The binder covers a patch on a protein tyrosine phosphatase from Umboniibacter, formed by one face of a helix, the loops around it and part of a second helix. It is a helical minibinder of 75 residues.

Target sequence: MPLPPSAASKNRMMKLLIVCTHNRCRSILAEAIAAKLLAPDVQVRSAGSAAEGKVHPLSLQYLAQRGYETKDLHSESWDALGDWQPDIIITVCDSAANEACPLILGPAEKVHWGLVDPSKTTSDTAQCEANFMATIDLLEDRFAQAKAAFTVDITAEQLANSLRKLHH

Starting binder sequence: MKTIEEFEEYAKASGDEYVQAAYLLYRRGVGGRESATLDEFFDAFDEQVKIFKDADPELYEKFLAIRDELIRRRQ

Here is the predicted structure of the unmutated complex.
């Protein structure tokens, strides 16, 4: 029995936006990891409500050490997204969840993940690396589970519900 | 500066996130050896930064610039 989408059928690429205030650490880590683990079905971007334009160098450093592509990661304001409209928004810090983003008032599904900021580490090299790796491990686990929930016709609402269940 | 401890103090005093990241990268490269000299650091640093050459060329160049500044301050 064939499972044919028609020749005119297309799988609409799901658009995921990950938001934190400065778009330097947690949202950057999440973008890189989600972009790899949810490929090719999900386009992932990140943005900030008060983006500073500079990704935290430790975000880039530890992602690269774990084998992620980092050269295209940028810190940008959600105002810079132009006509790009997400289907799902994940807020990863409590301040971003409380700030009114114009996109949060739109039709996108909203998911809140309050992540601990690994950049608040001490000068202890081992503790700093452990904190970043723990955050990366958490995000890898969550996005792997989200990928496992994919079906051919998954909706933004269904994916967002799966993501919400991963928060705890 | 001649020791990893002197580099740590310089990195803390700089307030520069890239200098602080370079210190942490160097620290990883020397494996926590407290007696490592800055000359040993330069060899370990060059090995550690290779992954950024393709993965993030802009970060790679920033780390190289920090290395050059440390050479200048070695006196």
């Amino acid at each position: 029995m064939p499972l044919p989408p028609s020749a005119a059928s297309k799988n609409r690429m799901m658009k995921l936006l990950i938001v934190c205030t400065h778009n330097r650490c947690r949202s950057i880590l999440a973008e890189a990891i989600a972009a790899k683990l949810l490929a090719p079905d999900v386009q992932v971007r990140s943005a900030g409500s008060a983006a500073e334009g500079k990704v935290h160098p430790l975000s880039l450093q530890y992602l690269a050490q774990r084998g992620y592509e980092t050269k295209d990661l940028h810190s940008e304001s959600w105002d810079a997204l132009g006509d790009w409209q997400p289907d799902i928004i994940i807020t990863v810090c409590d301040s971003a969840a409380n700030e009114a983003c114009p996109l949060i008032l739109g039709p996108a599904e909203k998911v809140h993940w309050g992540l601990v900021d690994p950049s608040k580490t001490t000068s202890d090299t081992a503790q700093c690396e452990a904190n970043f790796m723990a955050t990366i491990d958490l995000l890898e686990d969550r996005f792997a589970q989200a990928k496992a929930a994919f079906t051919v016709d998954i909706t933004a609402e269904q994916l967002a519900n799966s993501l919400r269940k991963l928060h705890h | 500066m001649k020791t990893i401890e002197e580099f740590e103090e310089y990195a803390k005093a700089s307030g520069d996130e890239y200098v602080q990241a370079a210190y942490l990268l160097y620290r990883r490269g020397v494996g926590g050896r407290e007696s490592a000299t800055l000359d040993e650091f330069f060899d370990a640093f060059d090995e550690q930064v290779k992954i950024f050459k393709d993965a993030d060329p802009e970060l790679y160049e920033k780390f190289l610039a920090i290395r050059d500044e440390l050479i200048r301050r070695r006196q």

All structures and outcomes described here are computed, and none is measured. Mutations are always in the binder, and each trial is compared with the parent sequence, the best design up to that point.

The first trial combines D56L, L59E and F63T. Binder L59 rests against target L60, while the loop residue D56 grazes target L60, T70 and K71, and F63 grazes target Q61. With these mutations, the binder is predicted to bind less readily. No reliable pose emerges. A charge placed against leucine may be unfavorable, although the three effects cannot be separated.

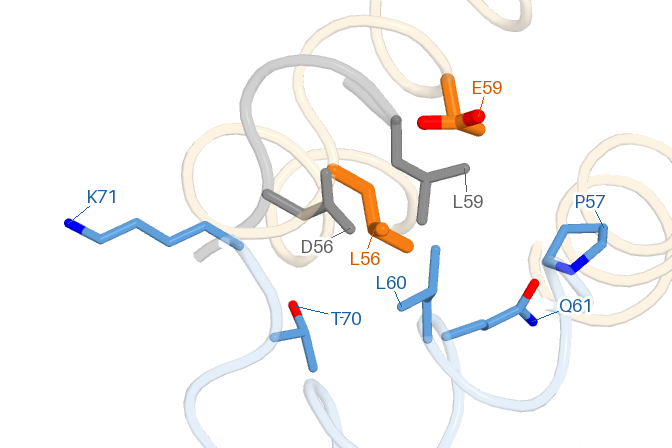
D56L and L59E overlaid on the parent pose near target L60, T70 and K71, with old side chains gray, new ones orange and target residues blue. Each close-up shows one of several predicted models, with close polar atoms joined by dashes; a bond that most other predictions lack is treated as absent in the text.

The second trial pairs L25A with F52Q. Both original residues lie against target Q61, and F52 also meets target A64. The pair makes predicted binding weaker and leaves the pose uncertain. Both replacements remove nonpolar surface, which probably leaves the target helix less well covered.

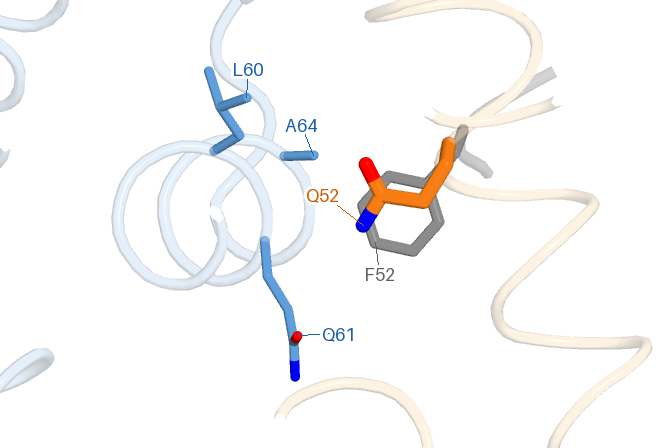
F52Q overlaid on the parent pose beside target L60, Q61 and A64.

A21R and L25M next alter the binder's second helix, where A21 contacts target P57 and L25 contacts target Q61. Our model suggests that they hinder recognition of the target. The complex cannot be placed with confidence, perhaps because arginine needs far more room than alanine.

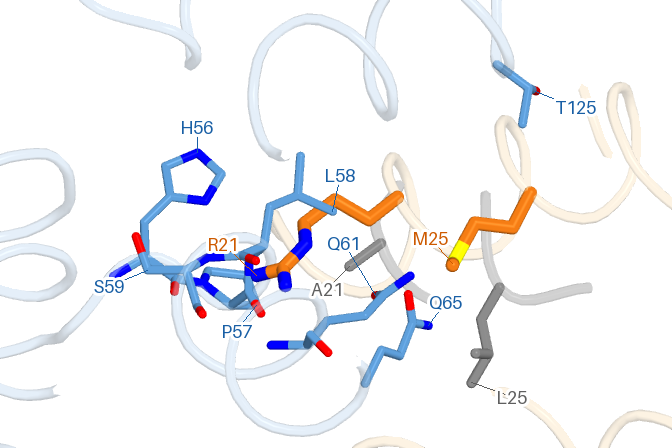
A21R and L25M overlaid on the parent pose near target P57, L58 and Q61.

The fourth trial introduces R28Q, A55N and I71L. Binder R28 leans on target Q65 and forms a salt bridge with target E129, A55 makes backbone hydrogen bonds with target T70 and K71, and I71 has no lasting contact. The binder is now expected to bind more readily, and this variant becomes the parent sequence. Q28 hydrogen-bonds to target Q65 and E129, N55 bonds to the backbone of target Y68 and T70, and L71 remains off the interface. Amides can both donate and accept hydrogen bonds, which plausibly suits these polar sites, but no single mutation can be credited.

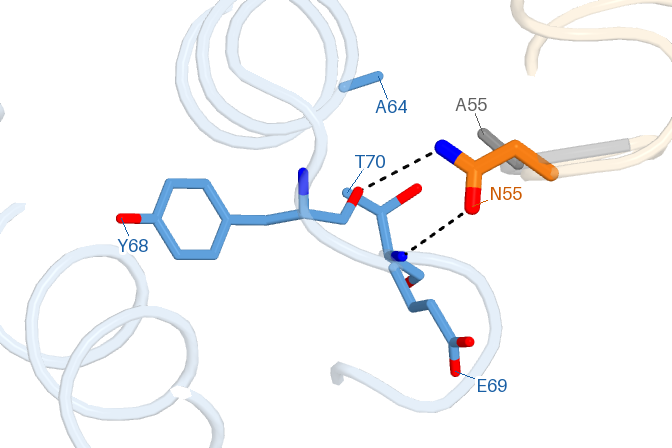
A55N beside target A64, Y68, E69 and T70.

K12R and E17D follow, each preserving charge. Binder K12 only brushes target S123, whereas E17 forms a salt bridge with target R24, hydrogen-bonds to target H56 and lies against H56 and P57. The mutations make computed binding weaker. R12 makes no lasting contact, D17 retains only the salt bridge, and binder N55 loses its bonds to the target backbone. Aspartate may be too short to reach all of glutamate's partners.

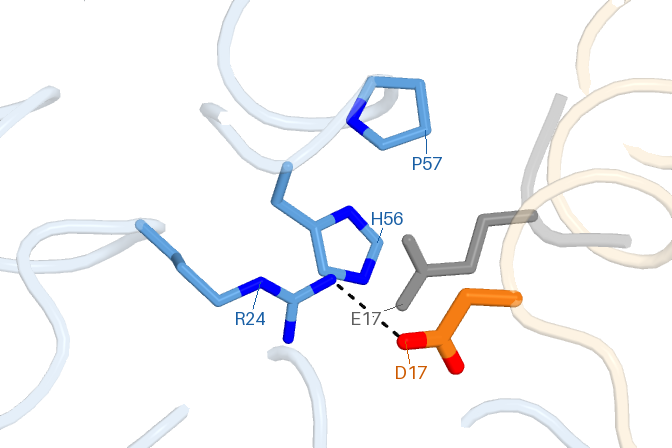
E17D beside target R24, H56 and P57.

The sixth trial brings together Y18M, L25Y and I51L, whose original side chains cover target P57, Q61 and the A64–Q65 pair, respectively. Modelling suggests that they greatly hinder recognition. No dependable pose is found. Reshaping three packing residues at once probably spoils the fit along the target helix.

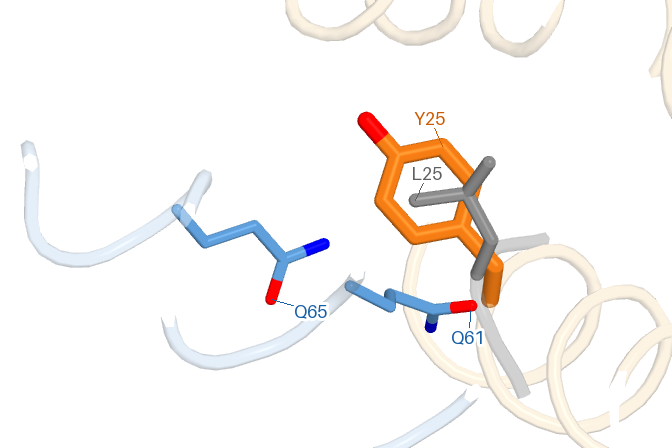
L25Y overlaid on the parent pose beside target Q61 and Q65.

I51V alone shortens the side chain that meets target A64 and Q65. The binder is predicted to bind less readily. V51 has no persistent target contact, and binder N55 loses its bond to the backbone of target T70. Isoleucine's extra carbon appears necessary to bridge the gap.

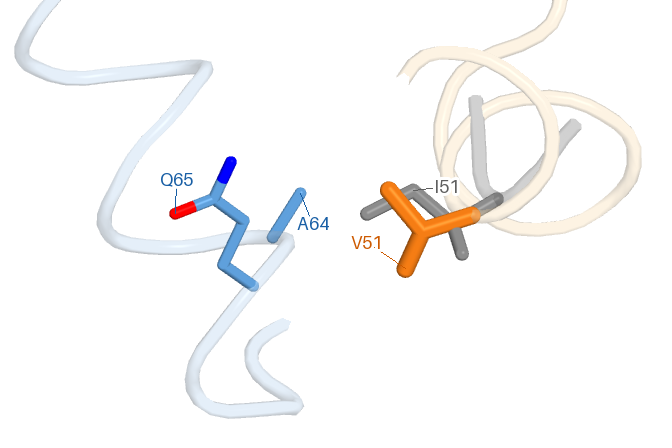
I51V beside target A64 and Q65.

The eighth trial makes E17L, A21H and L25G. Binder E17 engages target R24, H56 and P57, A21 sits against target P57 and L58, and L25 against target Q61. Together the mutations make predicted binding much weaker, with no reliable pose. Leucine cannot form the salt bridge, histidine adds bulk and glycine tends to destabilize helices, so any of them could contribute.

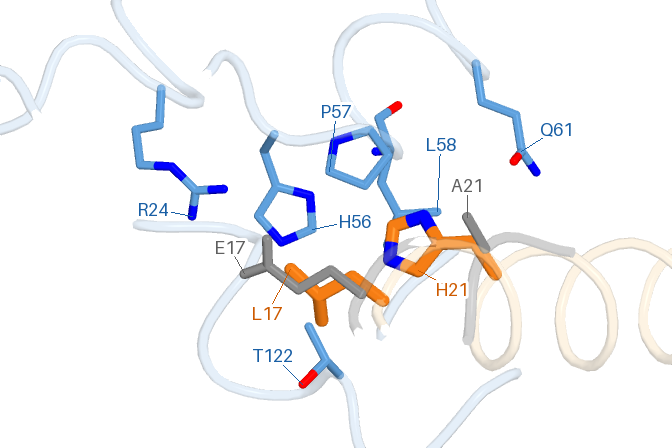
A21H and E17L overlaid on the parent pose near target R24, H56, P57 and L58.

A21L changes only the alanine facing target P57 and L58. Our model suggests that it severely hinders recognition. The pose is again uncertain. Because leucine is both nonpolar and helix-favoring, size is the likely cause, consistent with the earlier variants carrying arginine or histidine here.

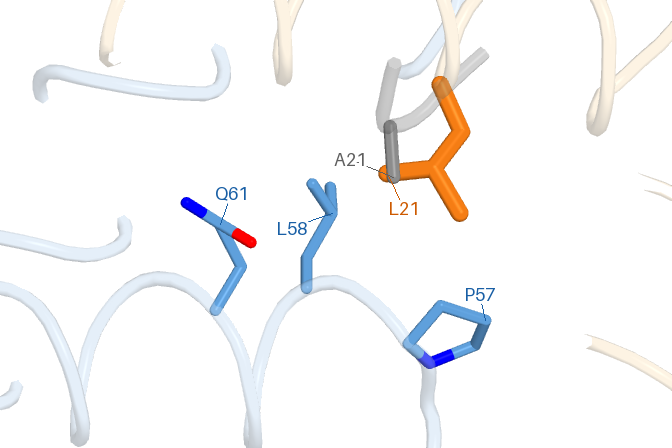
A21L near target P57, L58 and Q61.

In the tenth trial, F52H replaces the ring that rests on target Q61 and A64. The binder is expected to bind more readily, and the mutation enters the parent sequence. H52 both contacts and hydrogen-bonds to target Q61. Binder Q48 gains a backbone-mediated bond to Q61, and Q28 trades its bond to target Q65 for bonds to target Y62 and the T125 backbone, while E17 loses target H56. A polar ring may suit glutamine by combining a flat surface with hydrogen bonding.

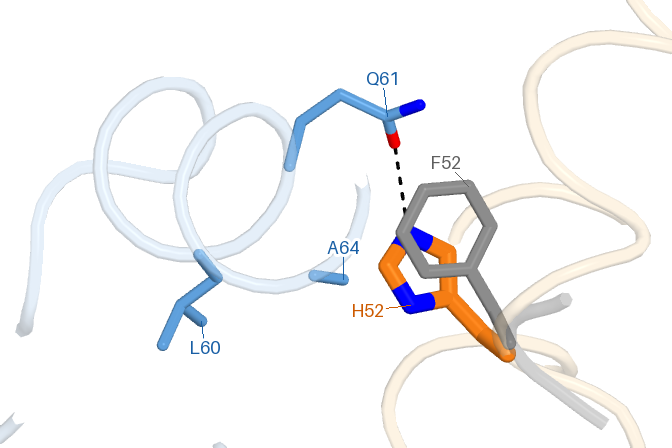
F52H beside target L60, Q61 and A64.

R27L, Q28S and D56S come next. In this parent, binder R27 touches target T125, Q28 engages target Y62, T125 and E129, and D56 bonds to target T70 and lies against K71. The set makes modelled binding weaker. L27 still meets T125 and S56 still bonds to T70, but S28 reaches only E129. The serines' shorter reach may outweigh new contacts from binder Y23 and L59 to target T125 and P57, respectively.

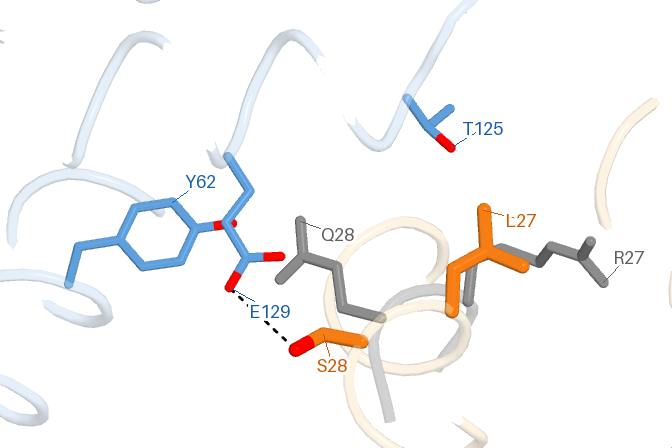
Q28S and R27L near target Y62, T125 and E129.

The twelfth trial couples the reversion H52F with D56N. Binder H52 bonds to target Q61, and D56 contacts target T70 and K71. The prediction is that the pair enhances recognition, so it is carried forward. F52 again covers target Q61 and A64, N56 bonds to both the side chain and backbone of target T70, and Q28 returns to bonding with target Q65 and E129. This variant differs from the fourth trial's design only by D56N, which points to asparagine as the source of the gain, probably because it can donate hydrogen bonds that aspartate cannot.

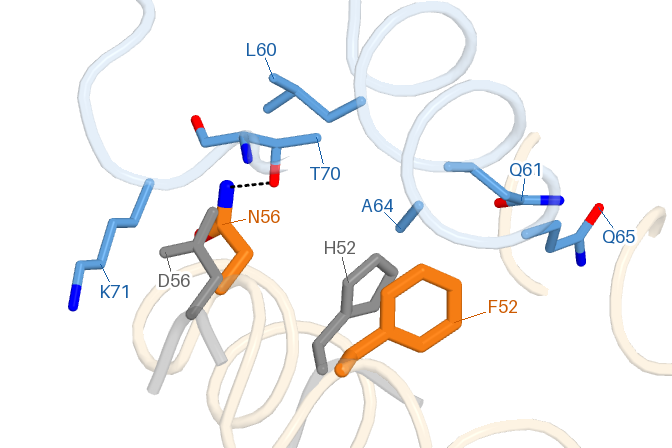
H52F and D56N near target Q61, A64, T70 and K71.

N55A and F63L are then tried together. Binder N55 touches target A64 and hydrogen-bonds to target Y68, T70 and K71, while F63 only skims target Q61. The binder is predicted to bind far less readily, and no trustworthy pose remains. Losing the amide's bonds is a plausible cause, but the starting design has a pose with alanine here, so F63L may also matter.

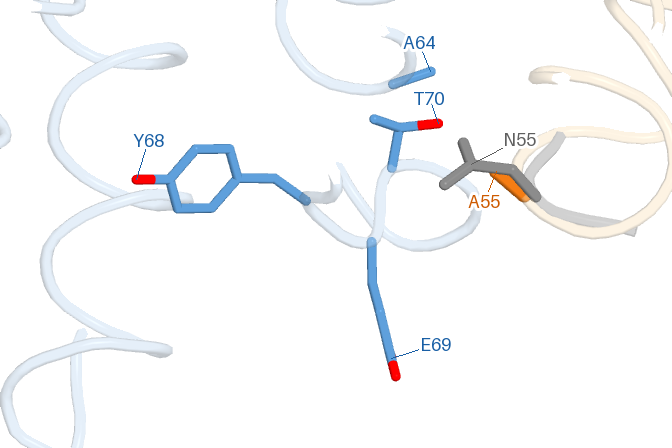
N55A overlaid on the parent pose beside target A64, Y68, E69 and T70.

The fourteenth trial combines L24I, N55S and L59H. Binder L24 lies against target L58 and T125, N55 holds the target's Y68–K71 loop, and L59 meets target L60. These mutations make computed binding weaker. I24 exchanges target L58 for C128, S55 merely touches target K71, and binder I51 loses its packing. H59 adds contacts with target P57 and Q61, including a hydrogen bond to the latter, which apparently do not compensate for the losses.

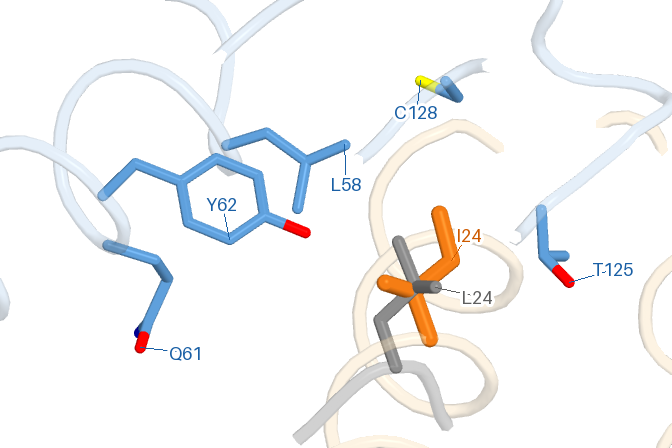
L24I near target L58, T125 and C128.

A22S alters a residue of the binder's second helix with no lasting target contact. Our model suggests that it has little effect on recognition, and the parent sequence is retained. S22 likewise makes no steady contact, which probably explains the tolerance.

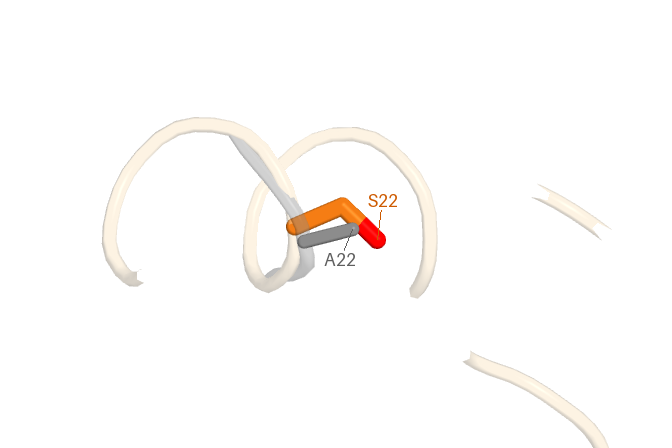
A22S, with no target residue close enough to be drawn.

The sixteenth trial introduces Y18A, A21F and L24Y. Binder Y18 covers target P57, A21 meets target L58, and L24 contacts target L58 and T125. The binder is expected to bind far less readily, and its pose is unresolved. The mutations strip a ring from P57 and likely crowd two others against L58, in keeping with the other enlargements of A21.

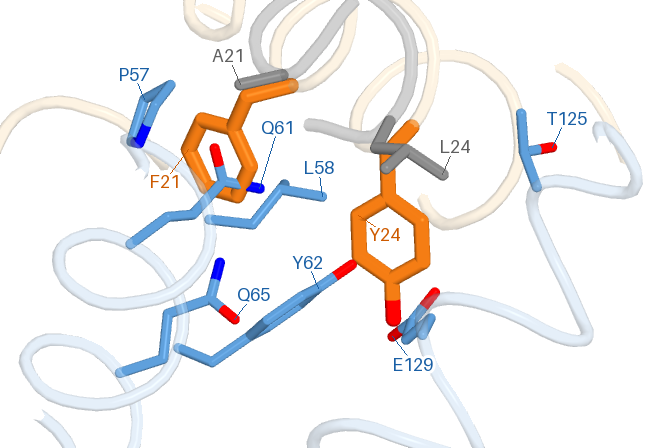
L24Y and A21F overlaid on the parent pose near target P57, L58 and T125.

The best design overall is that of the twelfth trial, which carries R28Q, A55N, D56N and I71L. Its interface is confidently modelled, and its predicted binding is far stronger than that of the starting design.

Final binder sequence: MKTIEEFEEYAKASGDEYVQAAYLLYRQGVGGRESATLDEFFDAFDEQVKIFKDNNPELYEKFLAIRDELLRRRQ

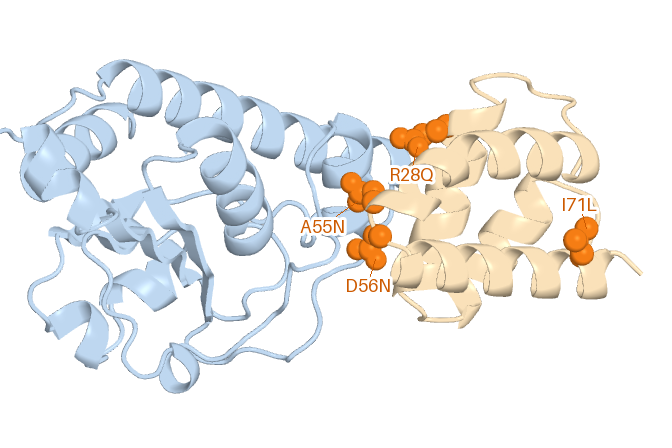
The final complex, with the target pale blue, the binder pale orange and side chains that differ from the start as orange spheres.

Against this target, the predictions favor a close-fitting, largely nonpolar core bordered by polar contacts. Binder Y18, A21, L24 and L25 cover target P57, L58, T125 and Q61, while I51, F52 and L59 cover target L60, Q61, A64 and Q65. Position 21 should stay small, position 51 needs isoleucine's reach, and position 52 suits a ring, whether phenylalanine or histidine. At the border, the favored designs place glutamate at binder position 17 against target R24, glutamine at 28 against target Q65 and E129, and asparagines at 55 and 56 along the target's Y68–K71 loop. The changes to avoid are added bulk at 21, trimming of the packing residues and, with less certainty because they come in combinations, shortening of the polar side chains.